# Substitutions in a minibinder against a Bacillota RNA pyrophosphohydrolase

Target RNA pyrophosphohydrolase: MFIRKSARALLINSENKILLFKFKFPEIQGEKVLWVTPGGGVEEHETFEQALKRELFEETGLVFNSIGSWVWTKEVIFNGTKGDFISYERYYLVKSNNVDISFENMTLNEVRTLNGFKWWSIDELLSSSEEFFTQQVGKLLLEIILGSLPNSPINIC

Starting binder: SKKEEYKKQASALKNFIKSSGLEKELASFNGLNIDFNKLPDDKIDDKILDRLIIILEKRKSLQ

Co-folded model of the target and the binder:
Amino acid sequence: MFIRKSARALLINSENKILLFKFKFPEIQGEKVLWVTPGGGVEEHETFEQALKRELFEETGLVFNSIGSWVWTKEVIFNGTKGDFISYERYYLVKSNNVDISFENMTLNEVRTLNGFKWWSIDELLSSSEEFFTQQVGKLLLEIILGSLPNSPINIC
Amino acid sequence: SKKEEYKKQASALKNFIKSSGLEKELASFNGLNIDFNKLPDDKIDDKILDRLIIILEKRKSLQ
């Protein structure tokens, strides 16, 4: 059994827009697009919050002294004949008044897999035909913006 | 080492790909210049693993 831990940012600006990165990948029937949050793997020596600060610096150039609430968990199990692989992700609420992001600190493979970015409004998320890291993103963010943080993190798919 | 840990993760994910019969669906990744079915050692890092997991999650959800 293998467990990969990841930390993700719901990075929201002063206009209540969320930063998502565009990931393009090929499929048999053509190119697909998926919009994903900033973030990445938690290293052995890091907490989830330490990993998220490092990933945000690498992917956006923004420096955070603190990370907000852990609000969502995404866990996916990949069953294999030689054991399972578990992807365990924590999503943290992160606010920034600064919308000027920089790619200066990206690793080579971050640059190679960057296919664009956008600050998405909730209205855009709710009305879009694009695919997101979760189909619930617009609804769940609206609930957060309307003033409810959950008592404990919710499970998303 | 981080490199060895990434190789172990890649090996586990390749085992899932084989067990699920997904090899042909993942065959053509010209934009990334990476054969996800093989994942050569010089291409394996945290971001490549992150992207592979996203693809596999998408494929799993369509079953």

All structures and effects on binding were computed, not measured.

## The charged start of helix 3

The first variant changed K to Q at binder position 43, D to E at 46 and K to E at 47. Predicted affinity fell sharply. Binder K47 had hydrogen-bonded to the backbone of target G39 and paired with target E59; glutamate did neither and sat near target E110, probably a repulsive arrangement. Position 46 kept its salt bridge to target R4, while 43 lost only a marginal contact.

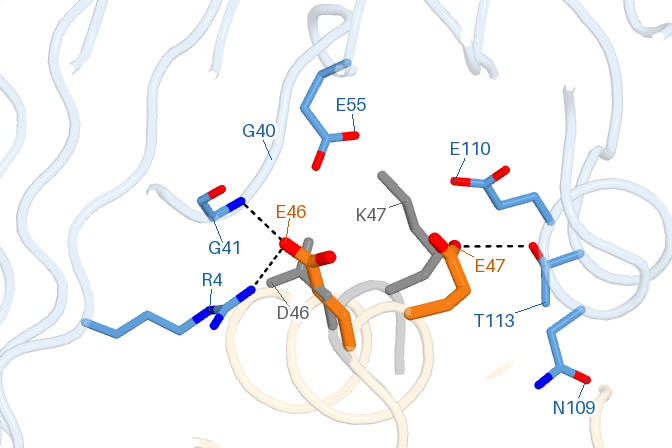
K to E at 47 and D to E at 46 near target R4, E55 and E110, with old side chains gray, new ones orange and target residues blue. Dashes in these pictures mark polar contacts in a single prediction; some don't hold up in repeat predictions, and the text doesn't count them.

Next came S to L at position 19, L to E at 49 and D to E at 50, which were predicted to weaken binding greatly. Both glutamates formed salt bridges, with target R4 and R8 respectively, but leucine gave up serine's hydrogen bonds to target T81. The pose shifted and binder Q9 left target R4, so charge pairing alone was apparently not enough.

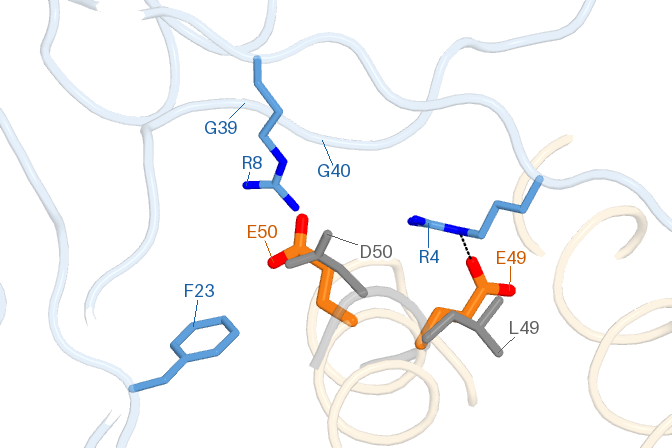
D to E at 50 and L to E at 49 beside target R4 and R8.

## Aromatic contacts and the rim

With K to I at position 8, F to Y at 16 and K to Y at 58, predicted binding improved. Isoleucine stayed against target F2, and the tyrosine at 16 reached target N79 as well as F78. Position 58 traded a salt bridge with target E131 for contact with target F25, K32 and L34, a largely nonpolar surface that plausibly suits a ring. All three substitutions entered the baseline.

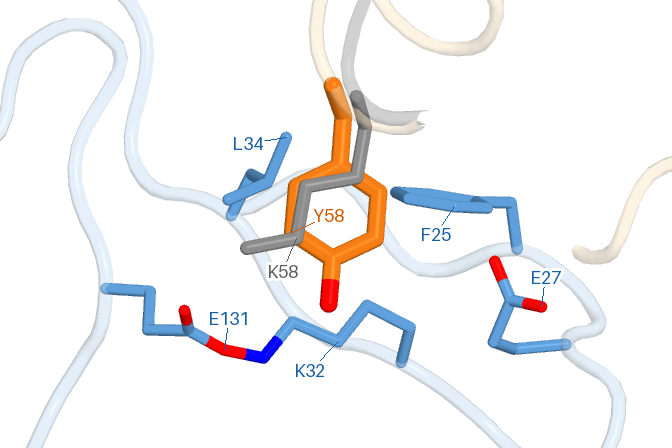
K to Y at 58 among target F25, K32, L34 and E131.

A variant with Q to L at position 9, S to H at 19 and R to Y at 51 underperformed in silico. Tyrosine relieved a like-charge approach to target R8 and touched more of the target's N109–L114 stretch, and histidine stayed beside target T81. Leucine, however, could not keep glutamine's hydrogen bond to target R4, which may have outweighed the gains.

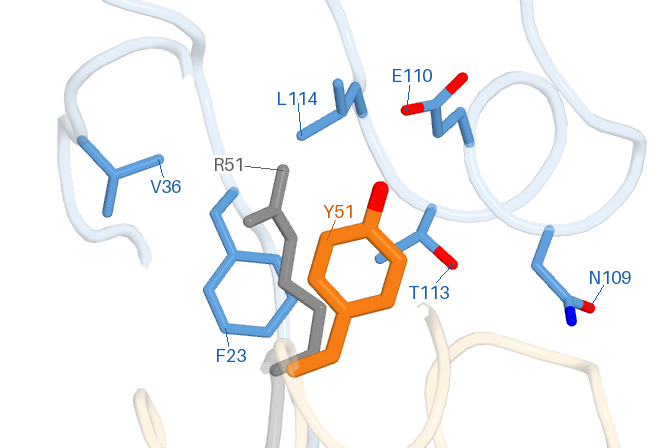
R to Y at 51 near target F23, E110, T113 and L114.

Changing N to Q at position 30, I to V at 53 and R to E at 59 left predicted binding essentially unchanged. Position 30 lost a hydrogen bond to target E31, valine retained target F85 but not R4, and position 59 went from attracting target E27 to sharing its charge. These contacts seemed dispensable, and the baseline stood.

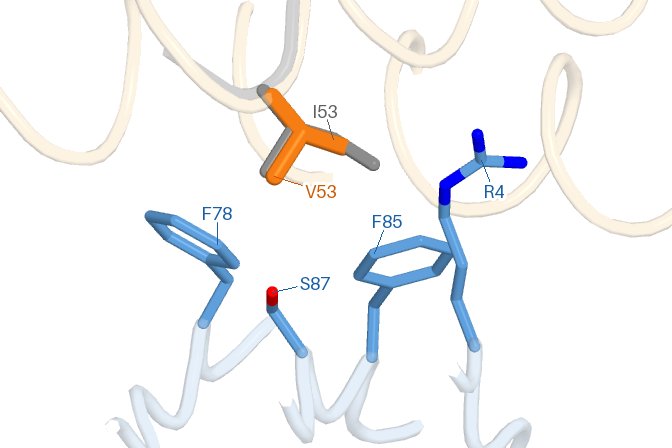
I to V at 53 beside target R4 and F85.

Combining Q to L at position 9, I to P at 34 and R to G at 59 was predicted to be severely damaging. The pose moved, leaving leucine on target F85 without F2 or R4, and glycine lost the salt bridge to target E27. Position 34 had no lasting target contact either way, though proline might have distorted its loop.

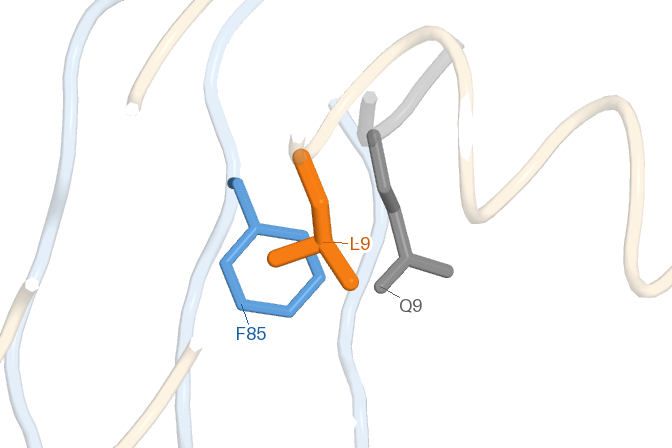
Q to L at 9 near target F85, with the old binder laid onto the new pose.

Predicted affinity fell with Y to L at position 16, G to E at 31 and Y to F at 58. Phenylalanine kept tyrosine's partners, and glutamate made no stable contact. Leucine held target F78 but lost N79, and neighbouring binder N15 lost its hydrogen bond to target T81, suggesting a looser fit along helix 1.

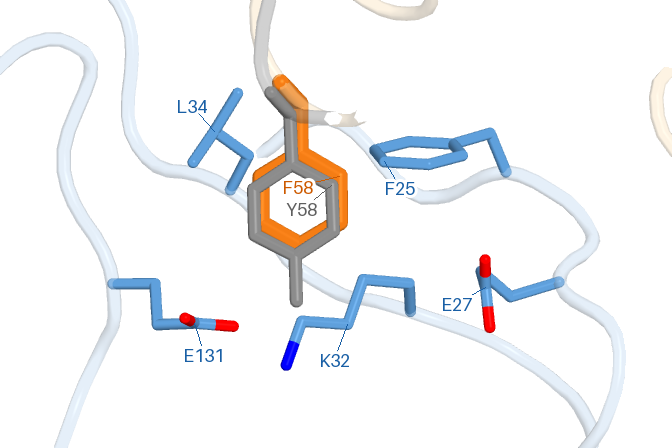
Y to F at 58 against target F25, K32 and L34.

## Around target R4 and R8

The substitutions E to I at position 5, D to Q at 46 and D to E at 50 were predicted to weaken binding drastically. The complex could not be modelled reliably, so the new contacts are unknown. The aspartates had paired with target R4 and R8, and neutralising one while lengthening the other may have disturbed that arrangement.

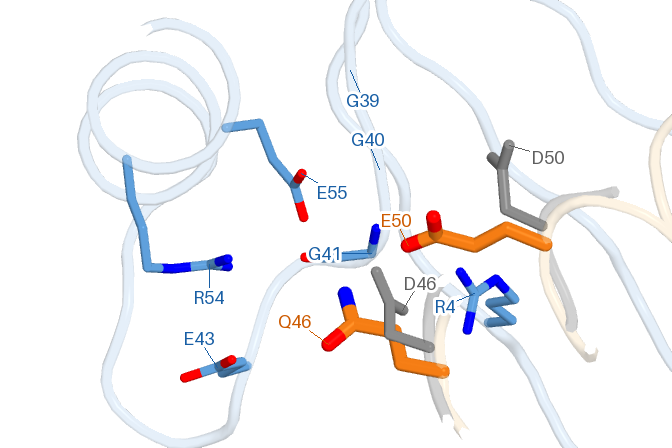
D to Q at 46 and D to E at 50 near target R4 and G41, with the variant laid onto the baseline's pose.

## The faces of helices 1 and 3

S to G at position 28, D to E at 41 and I to L at 55 were predicted to be tolerated, without displacing the baseline. The two loop positions had little or no target contact. Leucine kept target F25 and lost F23, while binder F29 and I54 gained contact with that same F25, perhaps compensating.

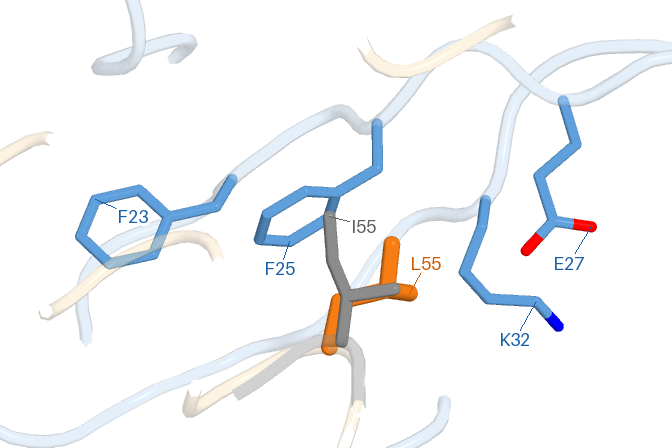
I to L at 55 beside target F23 and F25.

Predicted binding was greatly reduced by Y to L at position 16, G to P at 31 and Y to K at 58. Lysine recovered the salt bridge to target E131 but gave up target K32 and L34. Leucine again lost target N79, and binder N15 its hydrogen bond to target T81. Proline, like glycine, only grazed target R112, though it may have strained the loop.

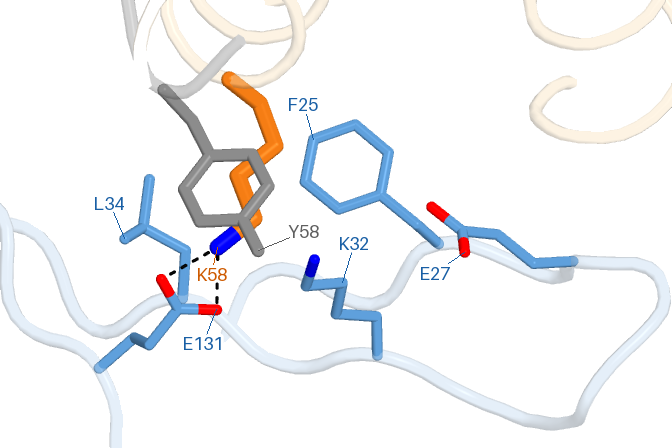
Y to K at 58 near target F25, L34 and E131.

After K to H at position 2, Q to I at 9 and I to Q at 53, predicted affinity dropped. Histidine lost the salt bridge to target E43, and isoleucine the hydrogen bond to target R4. The new glutamine bonded to target R4 and S87 but left F85, possibly a poor exchange for nonpolar contact.

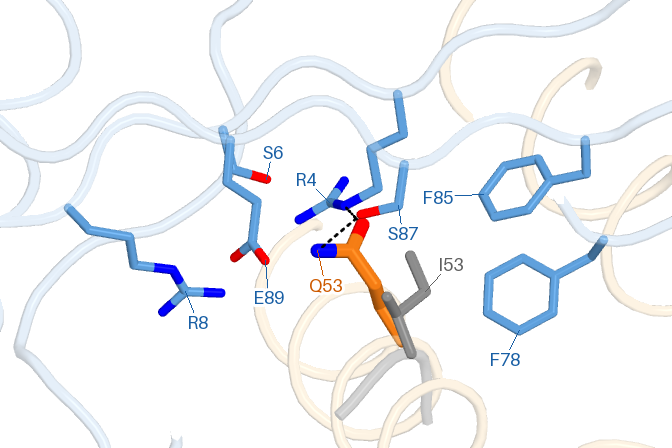
I to Q at 53 among target R4, F85 and S87.

Three tyrosines, Q to Y at position 9, G to Y at 31 and E to Y at 57, made no appreciable difference to predicted binding and were not kept. Unlike leucine or isoleucine at 9, tyrosine still offered a hydrogen bond, now to the backbone of target I3. The ring at 31 reached target F23 and P26, perhaps offsetting position 57's lost polar links to target K74 and S87.

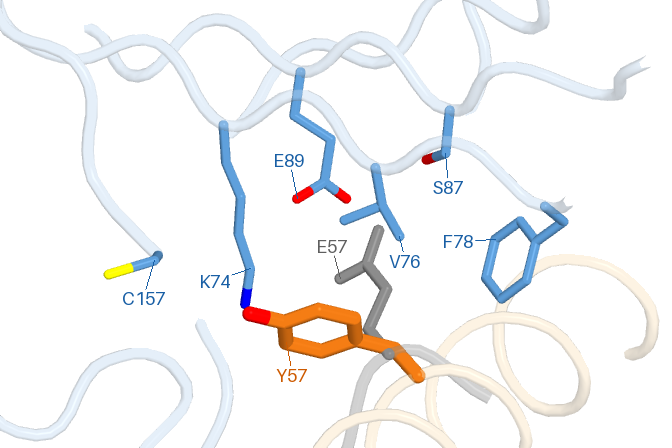
E to Y at 57 near target K74, V76 and S87.

## The loops and helix ends

Predicted affinity also held steady with F to M at position 29, D to M at 45 and R to D at 59, so the baseline remained. Position 29 still only brushed target P26. The hydrogen bond from 45 to target N109 and the salt bridge from 59 to target E27 disappeared, although binder K43 found target E58.

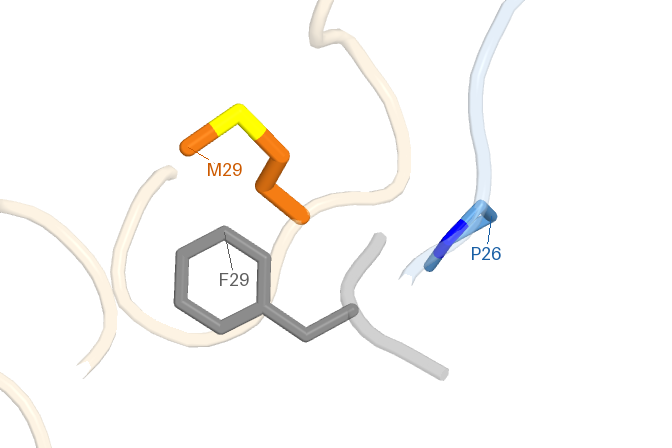
F to M at 29 beside target P26.

Y to F at position 16, S to V at 28 and Y to W at 58 together underperformed in silico. Phenylalanine kept target F78 and N79, tryptophan added target E27 to tyrosine's partners, and valine settled against target P26 and E27. The contacts do not explain the decline.

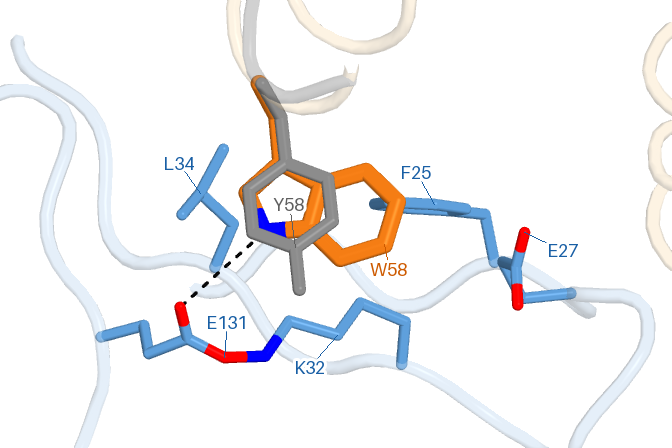
Y to W at 58 among target F25, E27, K32 and L34.

## The target's T81 loop and adjoining strands

N to D at position 15, L to V at 52 and I to L at 55 were predicted to strengthen binding, and all joined the baseline. Aspartate kept the hydrogen bond to target T81 and added others to the backbone of target T81 and K82, as suits a carboxylate facing backbone amides. Valine made no lasting target contact, and leucine again kept target F25. Binder N30 also gained hydrogen bonds to target K24, T113 and N115, so the credit cannot go to aspartate alone.

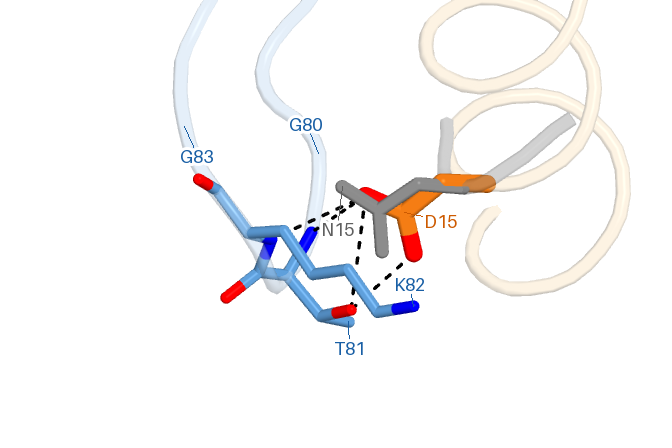
N to D at 15 against target G80, T81 and K82.

With D to Y at position 15, L to M at 56 and E to Q at 57, predicted binding was reduced. Tyrosine lost the backbone hydrogen bonds to the target loop, methionine stayed on target F78, and glutamine lost the salt bridge to target K74. Since an earlier variant had lost that bridge without net cost, position 15 seemed the likelier cause.

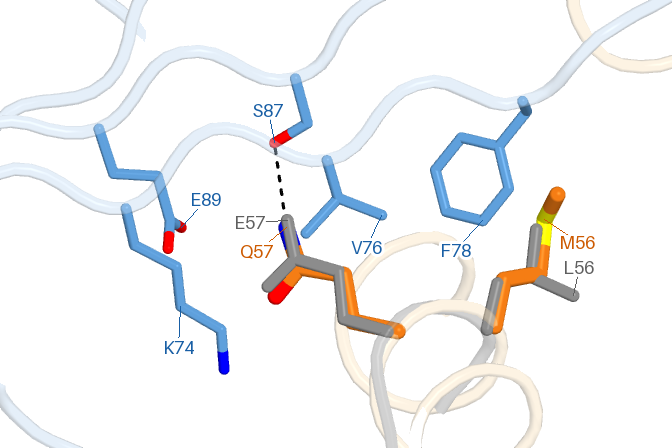
E to Q at 57 and L to M at 56 near target K74, V76 and F78.

## What the target asks of a binder

The best design in silico carried I8, D15, Y16, V52, L55 and Y58: SKKEEYKIQASALKDYIKSSGLEKELASFNGLNIDFNKLPDDKIDDKILDRVIILLEYRKSLQ

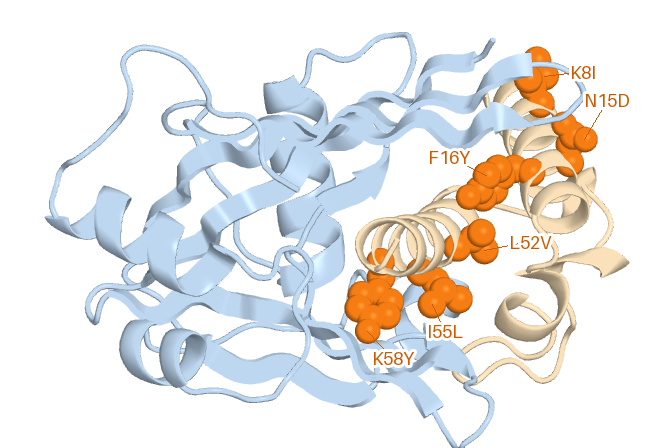
The final complex, with the target pale blue, the binder pale orange and side chains that differ from the start as orange spheres.

Because substitutions always came in groups, individual preferences remain inferences. The predictions favor binder D46 and D50 facing target R4 and R8, with binder K47 among target E55, E59 and E110. On helix 1, they favor a hydrogen-bonding side chain at 9, aspartate at 15 for the target's T81 loop and tyrosine at 16 against target F78. On helix 3, they favor nonpolar side chains at 53 to 56 against target F23, F25, F78 and F85, and tyrosine at 58 beside target K32 and L34.

Binder positions 29, 45 and 59 appeared more permissive. The predictions argue against reversing the charge at 47, replacing either aspartate on helix 3, placing aliphatic residues at 9 or leucine at 16, and putting proline at 31 or 34.